# Swapping residues in a nanobody against a stress-response A/B barrel protein

The target was a stress-response A/B barrel domain-containing protein from Dikarya.

Target sequence, possibly a single domain: MTVVHTVLLRFKEDAGADQVKMAIADLLDLKVKCVRADTKQPYMQVTSGGKDNSVEGLRVQQGFQYAFVMEFESTADRDYYAKSDPAHQAYVKTYMPIFEKVIVFDYSKMEF

Starting nanobody, numbered sequentially rather than by an antibody scheme: QVQLQESGGGSVQPGGSLTLSCAASGYISSSGPSGWFRQAPGKENEGVAAISADGSGATYADSVKGRFTISRDNAKDTVYLRMNSLKPEDTAIYYCASLLRPRGTNEYTLYWGQGTQVTVSS

Backbone model:
């Protein structure tokens, strides 16, 4: 079952612009760095994302700046990404210090 | 008001051991990833270790692999760093950081502790 993993991210106001740019690039690069332990093959896609350009102003107090949409072929792959994948864990160790807030919202397509 | 508080720092001789604790207080609905970071005199901040939300995965800086172990006890809202075979190069202020979702909120916020000093004298 395809799992859609959506992340909204706000960086600290004092994060350097170059650090933010690297954090975004390295997050997108996880599509090639995240591999299954047994096959060493990529298992995750980054299918959408971008900087907020909404106009309603509903996000002002939360201040989220970026969305990233990832897709997994199964809940097992999503769970491995979230819990165990060493490339993802290395990313978190490196970039978590410049995060301010994160929302994660996961769903199966068209399941309500 | 959610807060993190480190404890367990102090002075030890080279080869000694310390265990740092990072306790979260306040009304917490969910815990996300956590990590330990350090800043030595004259050095930039370094990520030392990170642990997944449920504690099943951990990663370490190369300089501490095999000597340090990160763990967590989510029933106590506490993250640990066991430091063995300490070296003078490990002297630093150690900070914990956790992504936590307070009760009544929809997002994880990054919280930092105040820091605890570790000194390895030589």
């Amino acid at each position: 079952m395809t799992v859609v993993h959506t992340v909204l991210l706000r960086f600290k106001e004092d994060a350097g612009a170059d650090q933010v740019k690297m954090a975004i690039a390295d997050l997108l690069d996880l599509k090639v760095k995240c591999v299954r332990a047994d096959t060493k093959q990529p298992y995750m896609q980054v299918t959408s994302g971008g900087k907020d350009n909404s106009v309603e102003g509903l996000r002002v107090q939360q201040g989220f700046q970026y969305a990233f949409v990832m897709e997994f072929e199964s809940t097992a792959d999503r769970d491995y990404y979230a819990k165990s994948d060493p490339a993802h864990q290395a990313y978190v160790k490196t970039y978590m210090p410049i995060f301010e807030k994160v929302i994660v919202f996961d769903y199966s397509k068209m399941e309500f | 008001q959610v807060q993190l508080q480190e404890s367990g720092g102090g002075s030890v001789q080279p080869g000694g051991s310390l265990t740092l604790s990072c306790a979260a207080s306040g009304y917490i609905s969910s815990s996300g990833p956590s990590g330990w970071f350090r800043q030595a005199p004259g050095k930039e901040n370094e990520g030392v270790a990170a642990i997944s939300a449920d504690g099943s995965g951990a990663t370490y800086a190369d300089s501490v692999k095999g000597r340090f172990t990160i763990s967590r006890d989510n029933a106590k809202d506490t993250v640990y760093l066991r430091m063995n075979s300490l070296k003078p190069e490990d002297t630093a202020i150690y900070y914990c950081a956790s992504l936590l979702r307070p009760r009544g909120t929809n997002e994880y916020t990054l919280y930092w502790g105040q820091g605890t000093q570790v000194t390895v004298s030589s």

Every structure and outcome here was predicted by a model, and none was measured in an experiment.

## Round 1: Y108W

The binder's Tyr108, in CDR3, made a backbone-to-backbone hydrogen bond with target Val102. With Y108W, the predicted hold on the target loosened, and the starting design remained the current lead. The pose shifted: Trp108 paired with target Val104 instead, and binder Leu99 lost its packing. The larger ring may have pushed the loop out of register.

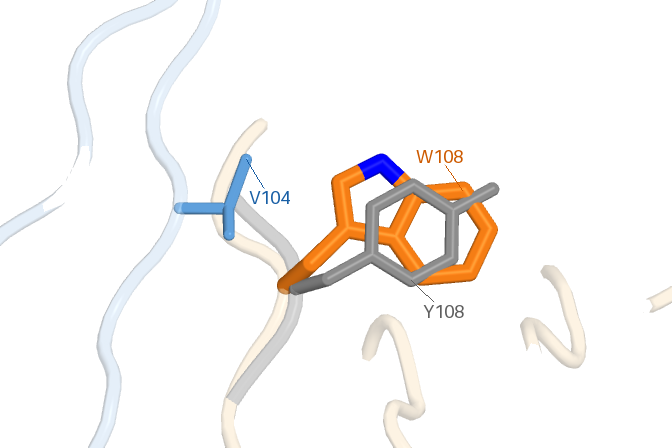
Y108W near target Val104, with the old side chain gray, the new one orange and the target blue. Only one of the repeated predictions is pictured each time, with dashes for its possible hydrogen bonds; the discussion ignores those that don't recur across predictions.

## Round 2: Y108T

The same tyrosine, paired with target Val102, became threonine. If tested, Y108T would be expected to finish far behind the current lead. No reliable pose emerged. Since both replacements kept the backbone groups, a ring of tyrosine's size probably helped position the loop.

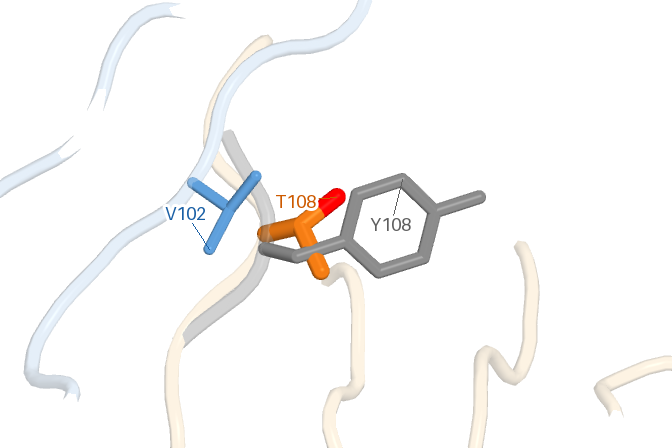
Y108T beside target Val102.

## Round 3: P33Y

Pro33, in the binder's CDR1, only grazed target Val92 and Met96. All told, the P33Y variant was predicted to bind more strongly, and it became the current lead. Tyr33 rested against target His88 and Val92 and hydrogen-bonded to the backbone of Ala82. Its longer reach apparently outweighed a lost bond between binder Ala58 and target Gln89.

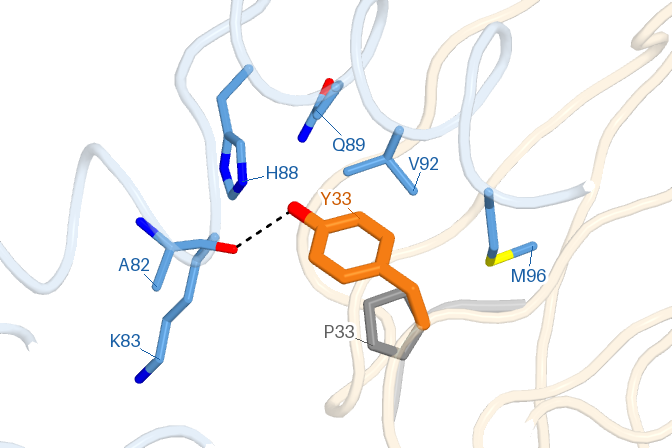
P33Y among target Ala82, His88, Val92 and Met96.

## Round 4: S52N and G57S

In CDR2, binder Ser52 lay against target Lys83, while Gly57 skimmed target Lys83 and Gln89. What followed from S52N and G57S was enhanced predicted binding, and both were kept. Asn52 hydrogen-bonded to the Lys83 backbone and Ser57 to Gln89, although binder Tyr33 and Asp54 gave up contacts. Better polar pairing may explain the gain, but neither swap was tried alone.

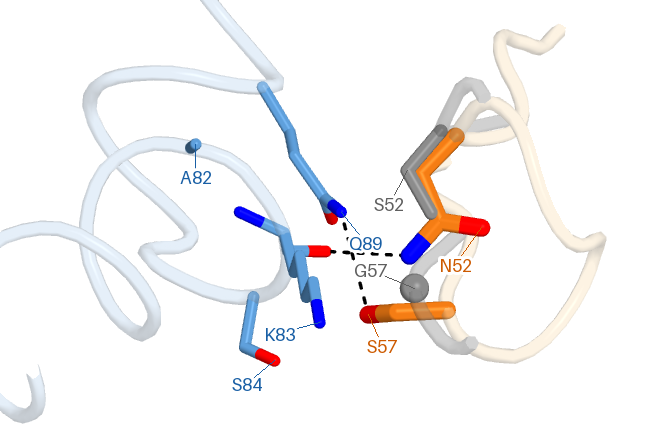
S52N and G57S near target Lys83 and Gln89.

## Round 5: L99D

The binder's Leu99, in CDR3, leaned on target Met96. With L99D, the modelled grip loosened sharply. The variant had no dependable pose, plausibly because a charged carboxylate is a poor partner for greasy methionine.

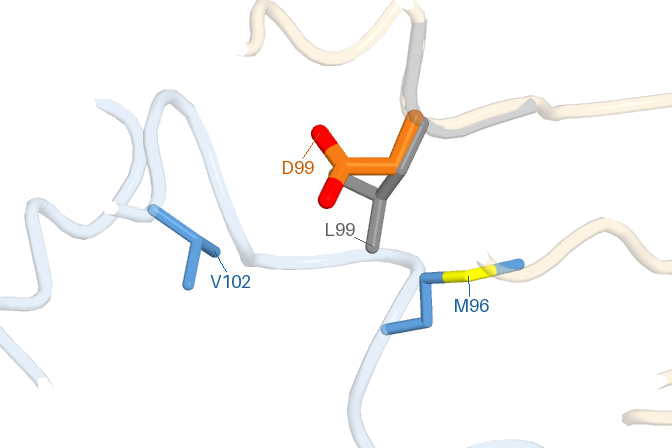
L99D with target Met96 and Val102.

## Round 6: L99M

Next, methionine replaced that same leucine against target Met96. In a test, L99M would be expected to trail the current lead by a wide margin. Again the pose was uncertain. Hydrophobicity alone seemed insufficient, suggesting that leucine's branched shape mattered too.

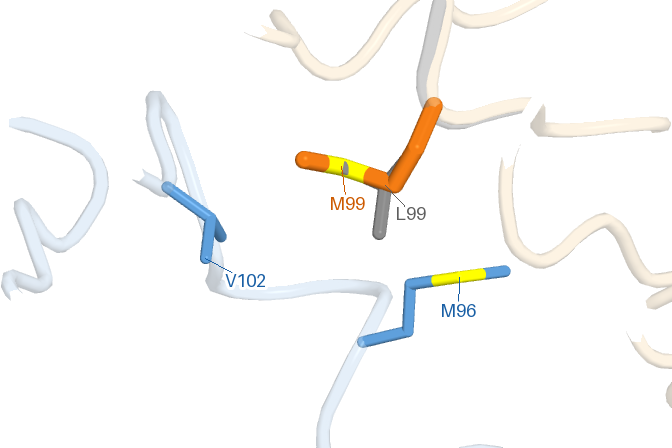
L99M with target Met96 and Val102.

## Round 7: S34M

Binder Ser34, in CDR1, made only glancing contact with target Met96. Overall, the S34M variant bound far more weakly in the prediction. Methionine likewise just brushed Met96, so the contacts did not explain the drop.

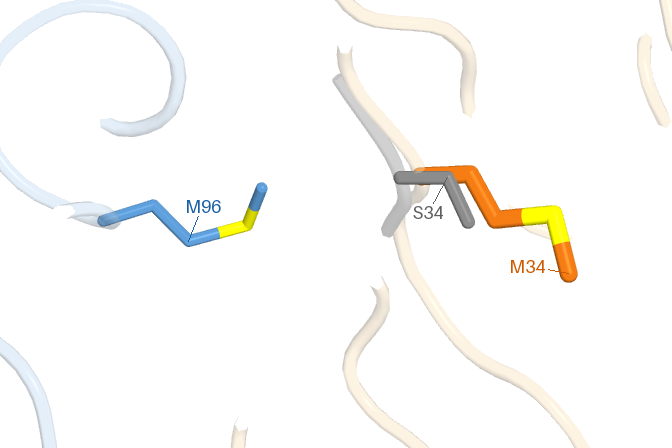
S34M beside target Met96.

## Round 8: A53G and L100Y

Neither Ala53 in the binder's CDR2 nor Leu100 in its CDR3 consistently touched the target. Swapping in A53G and L100Y enhanced computed binding, and both joined the current lead. The new residues made no lasting contact either. An effect on loop shape was possible, though it could not be assigned to either swap.

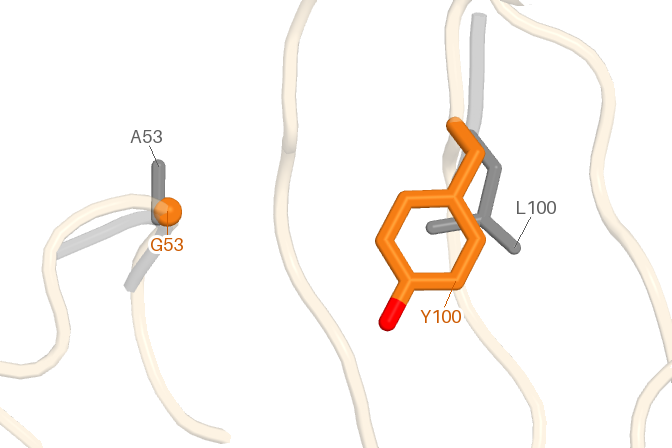
A53G and L100Y, with no target residue near enough to draw.

## Round 9: A58S and A97V

Binder Ala58 (CDR2) lightly touched target Gln89, as binder Ala97 (CDR3) did target Met96. With A58S and A97V, the predicted hold slackened greatly. Ser58 stayed marginal and Val97 pressed against Met96, but binder Thr109 lost its hydrogen bond to target Lys101. Added bulk may have displaced CDR3, though the swaps were not separated.

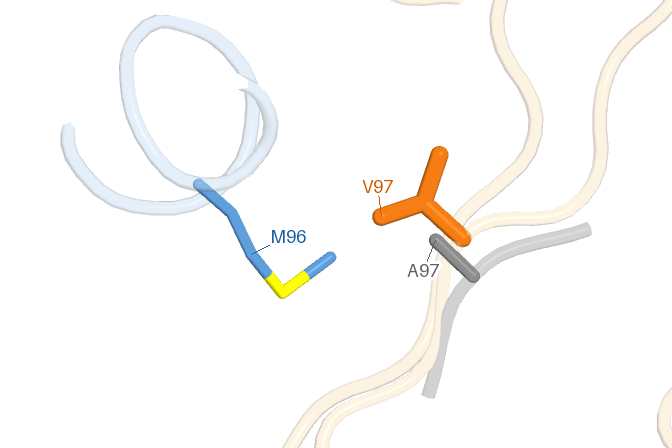
A97V beside target Met96.

## Round 10: T109R

The binder's Thr109, in CDR3, hydrogen-bonded to target Lys101. Put to the test, T109R would be expected to land far behind the current lead. Arg109 lay against target Ile103 and the bond was gone. A long, positive side chain probably made a poor neighbor for the lysine.

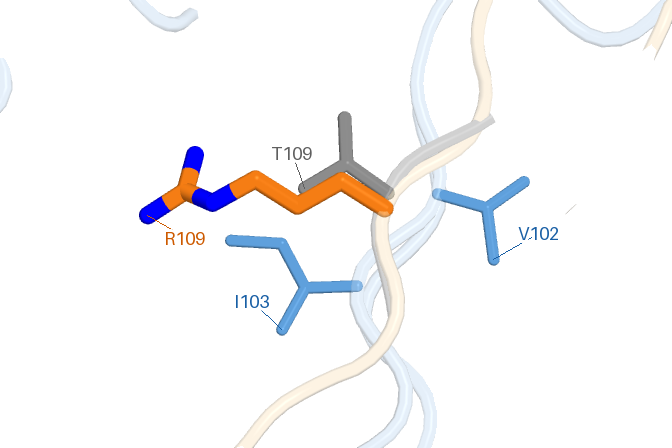
T109R near target Val102 and Ile103.

## Round 11: Y33W and L110Y

Binder Tyr33 engaged target Ala82, Gln89 and Val92. Leu110, in CDR3, nestled against target Met96, Pro97 and Phe99 and paired backbones with Glu100. Taken together, Y33W and L110Y gave much weaker predicted binding. No convincing pose was found. Either larger side chain could have overfilled its site.

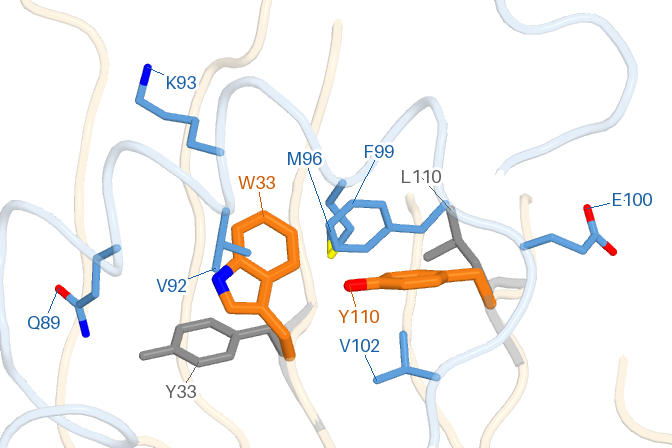
Y33W and L110Y among target Gln89, Val92, Met96 and Phe99.

## Round 12: G35M

Gly35, in the binder's CDR1, scarcely reached target Met96. What followed from G35M was a severe impairment of modelled binding. The binder could not be placed with confidence, perhaps because there was no room for a long side chain.

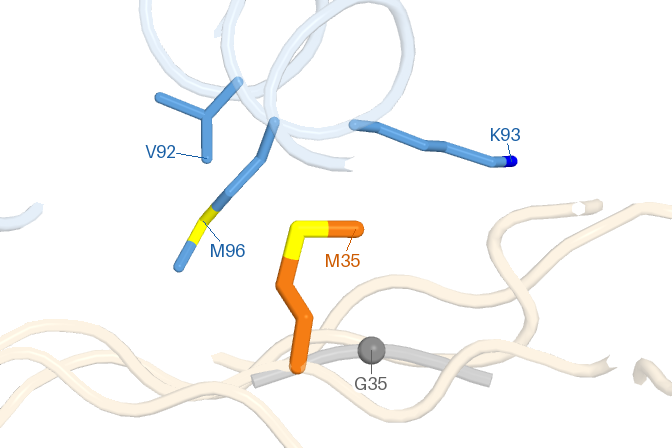
G35M near target Val92, Lys93 and Met96.

## Round 13: Y33S and N106V

Binder Tyr33 hydrogen-bonded to target Ala82 and Gln89 and covered Val92, while Asn106 in CDR3 grazed target Ile103. With Y33S and N106V, the computed hold became far looser. The pose was unresolved. Losing the tyrosine's reach was a plausible cause, but Val106 may have contributed.

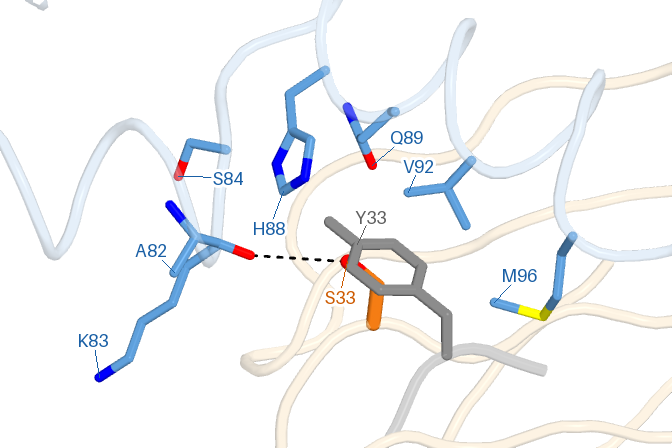
Y33S among target Ala82, Gln89 and Val92.

## Round 14: I28T and S56G

Binder Ile28 (CDR1) and Ser56 (CDR2) had no persistent target contacts. If tested, I28T with S56G would be expected to fall far short of the current lead. Neither replacement engaged the target, yet binder Thr109 lost its bond to target Lys101. Contacts at the swapped sites offered no explanation.

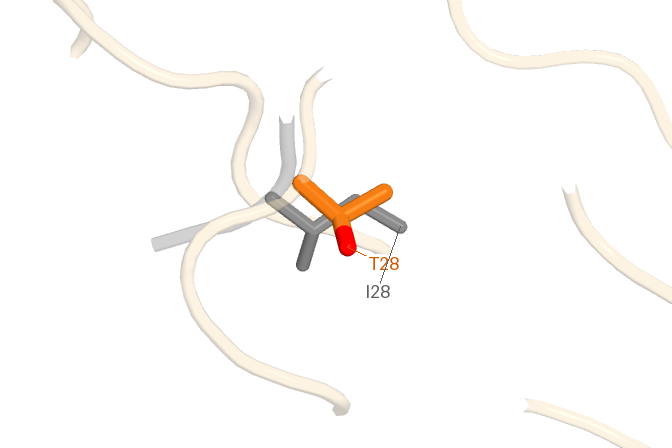
I28T, with no target residue near enough to draw.

## Round 15: T59I and T109D

Binder Thr59, in CDR2, sat against target Gln89 and Lys93, and binder Thr109 bonded to target Lys101. On balance, the variant with T59I and T109D was predicted to bind more weakly. Yet Ile59 extended its packing to target Pro86 and Ala90, and Asp109 formed a salt bridge with Lys101. These contacts did not account for the loss, though stripping water from polar groups may have carried a cost.

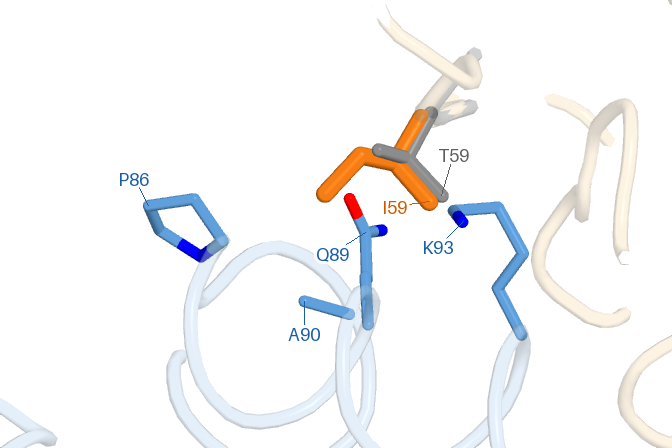
T59I among target Pro86, Gln89, Ala90 and Lys93.

## Round 16: S34F and L110S

Binder Ser34 brushed target Met96, while binder Leu110 covered target Met96, Pro97 and Phe99. The change to S34F and L110S greatly impaired predicted binding. Phe34 found no stable contact. Ser110 kept the backbone pairing with target Glu100 and bonded to the Phe99 backbone, and nearby CDR3 residues gained contacts, but leucine's hydrophobic packing vanished. That loss, or crowding at position 34, could have been responsible.

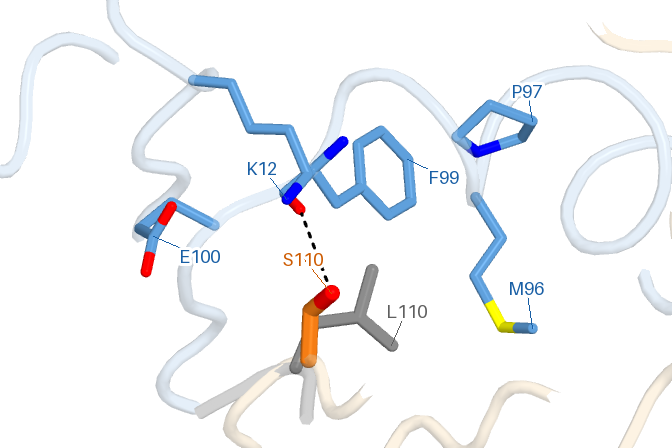
L110S among target Met96, Pro97, Phe99 and Glu100.

## The design with P33Y, S52N, A53G, G57S and L100Y

The best design was the one from round 8. It was predicted to bind far better than the start, with a confidently modelled interface.

Final sequence: QVQLQESGGGSVQPGGSLTLSCAASGYISSSGYSGWFRQAPGKENEGVAAINGDGSSATYADSVKGRFTISRDNAKDTVYLRMNSLKPEDTAIYYCASLYRPRGTNEYTLYWGQGTQVTVSS

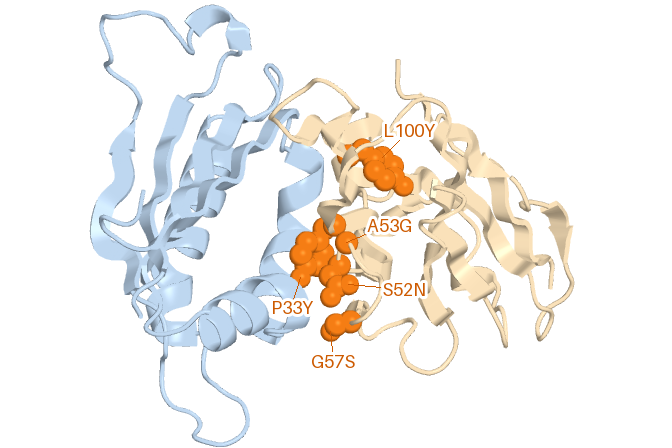
The final complex, with the target pale blue, the binder pale orange and the changed side chains as orange spheres.

## What this target wants from a binder

The predictions favored hydrophobic cover for target Met96 and Pro97, supplied by binder Phe37, Leu99, Leu110 and Trp112. At position 99, even methionine was no substitute for leucine.

Along the target's strand from Glu100 to Ile103, they favored backbone pairing through binder Tyr108 and Leu110, with tyrosine preferred over tryptophan or threonine at 108. Target Lys101 was best met by the binder's acidic Glu107 and small, neutral Thr109.

On the target's helical stretch from Ala82 to Lys93, the clearest gain came from binder Tyr33, which combined ring packing with hydrogen bonds. Polar Asn52 and Ser57 helped as a pair. In the final model, binder Asp54 formed a salt bridge with target Lys83, and binder Ala50 and Thr59 lay against target Lys93.

The predictions argued against bulk at binder positions 34 and 35, charge at 99 and arginine at 109. Replacing Tyr33 or Leu110 also fared poorly, though only paired swaps tested this. Extra contacts did not guarantee better predicted binding, and swaps away from the interface moved it in both directions.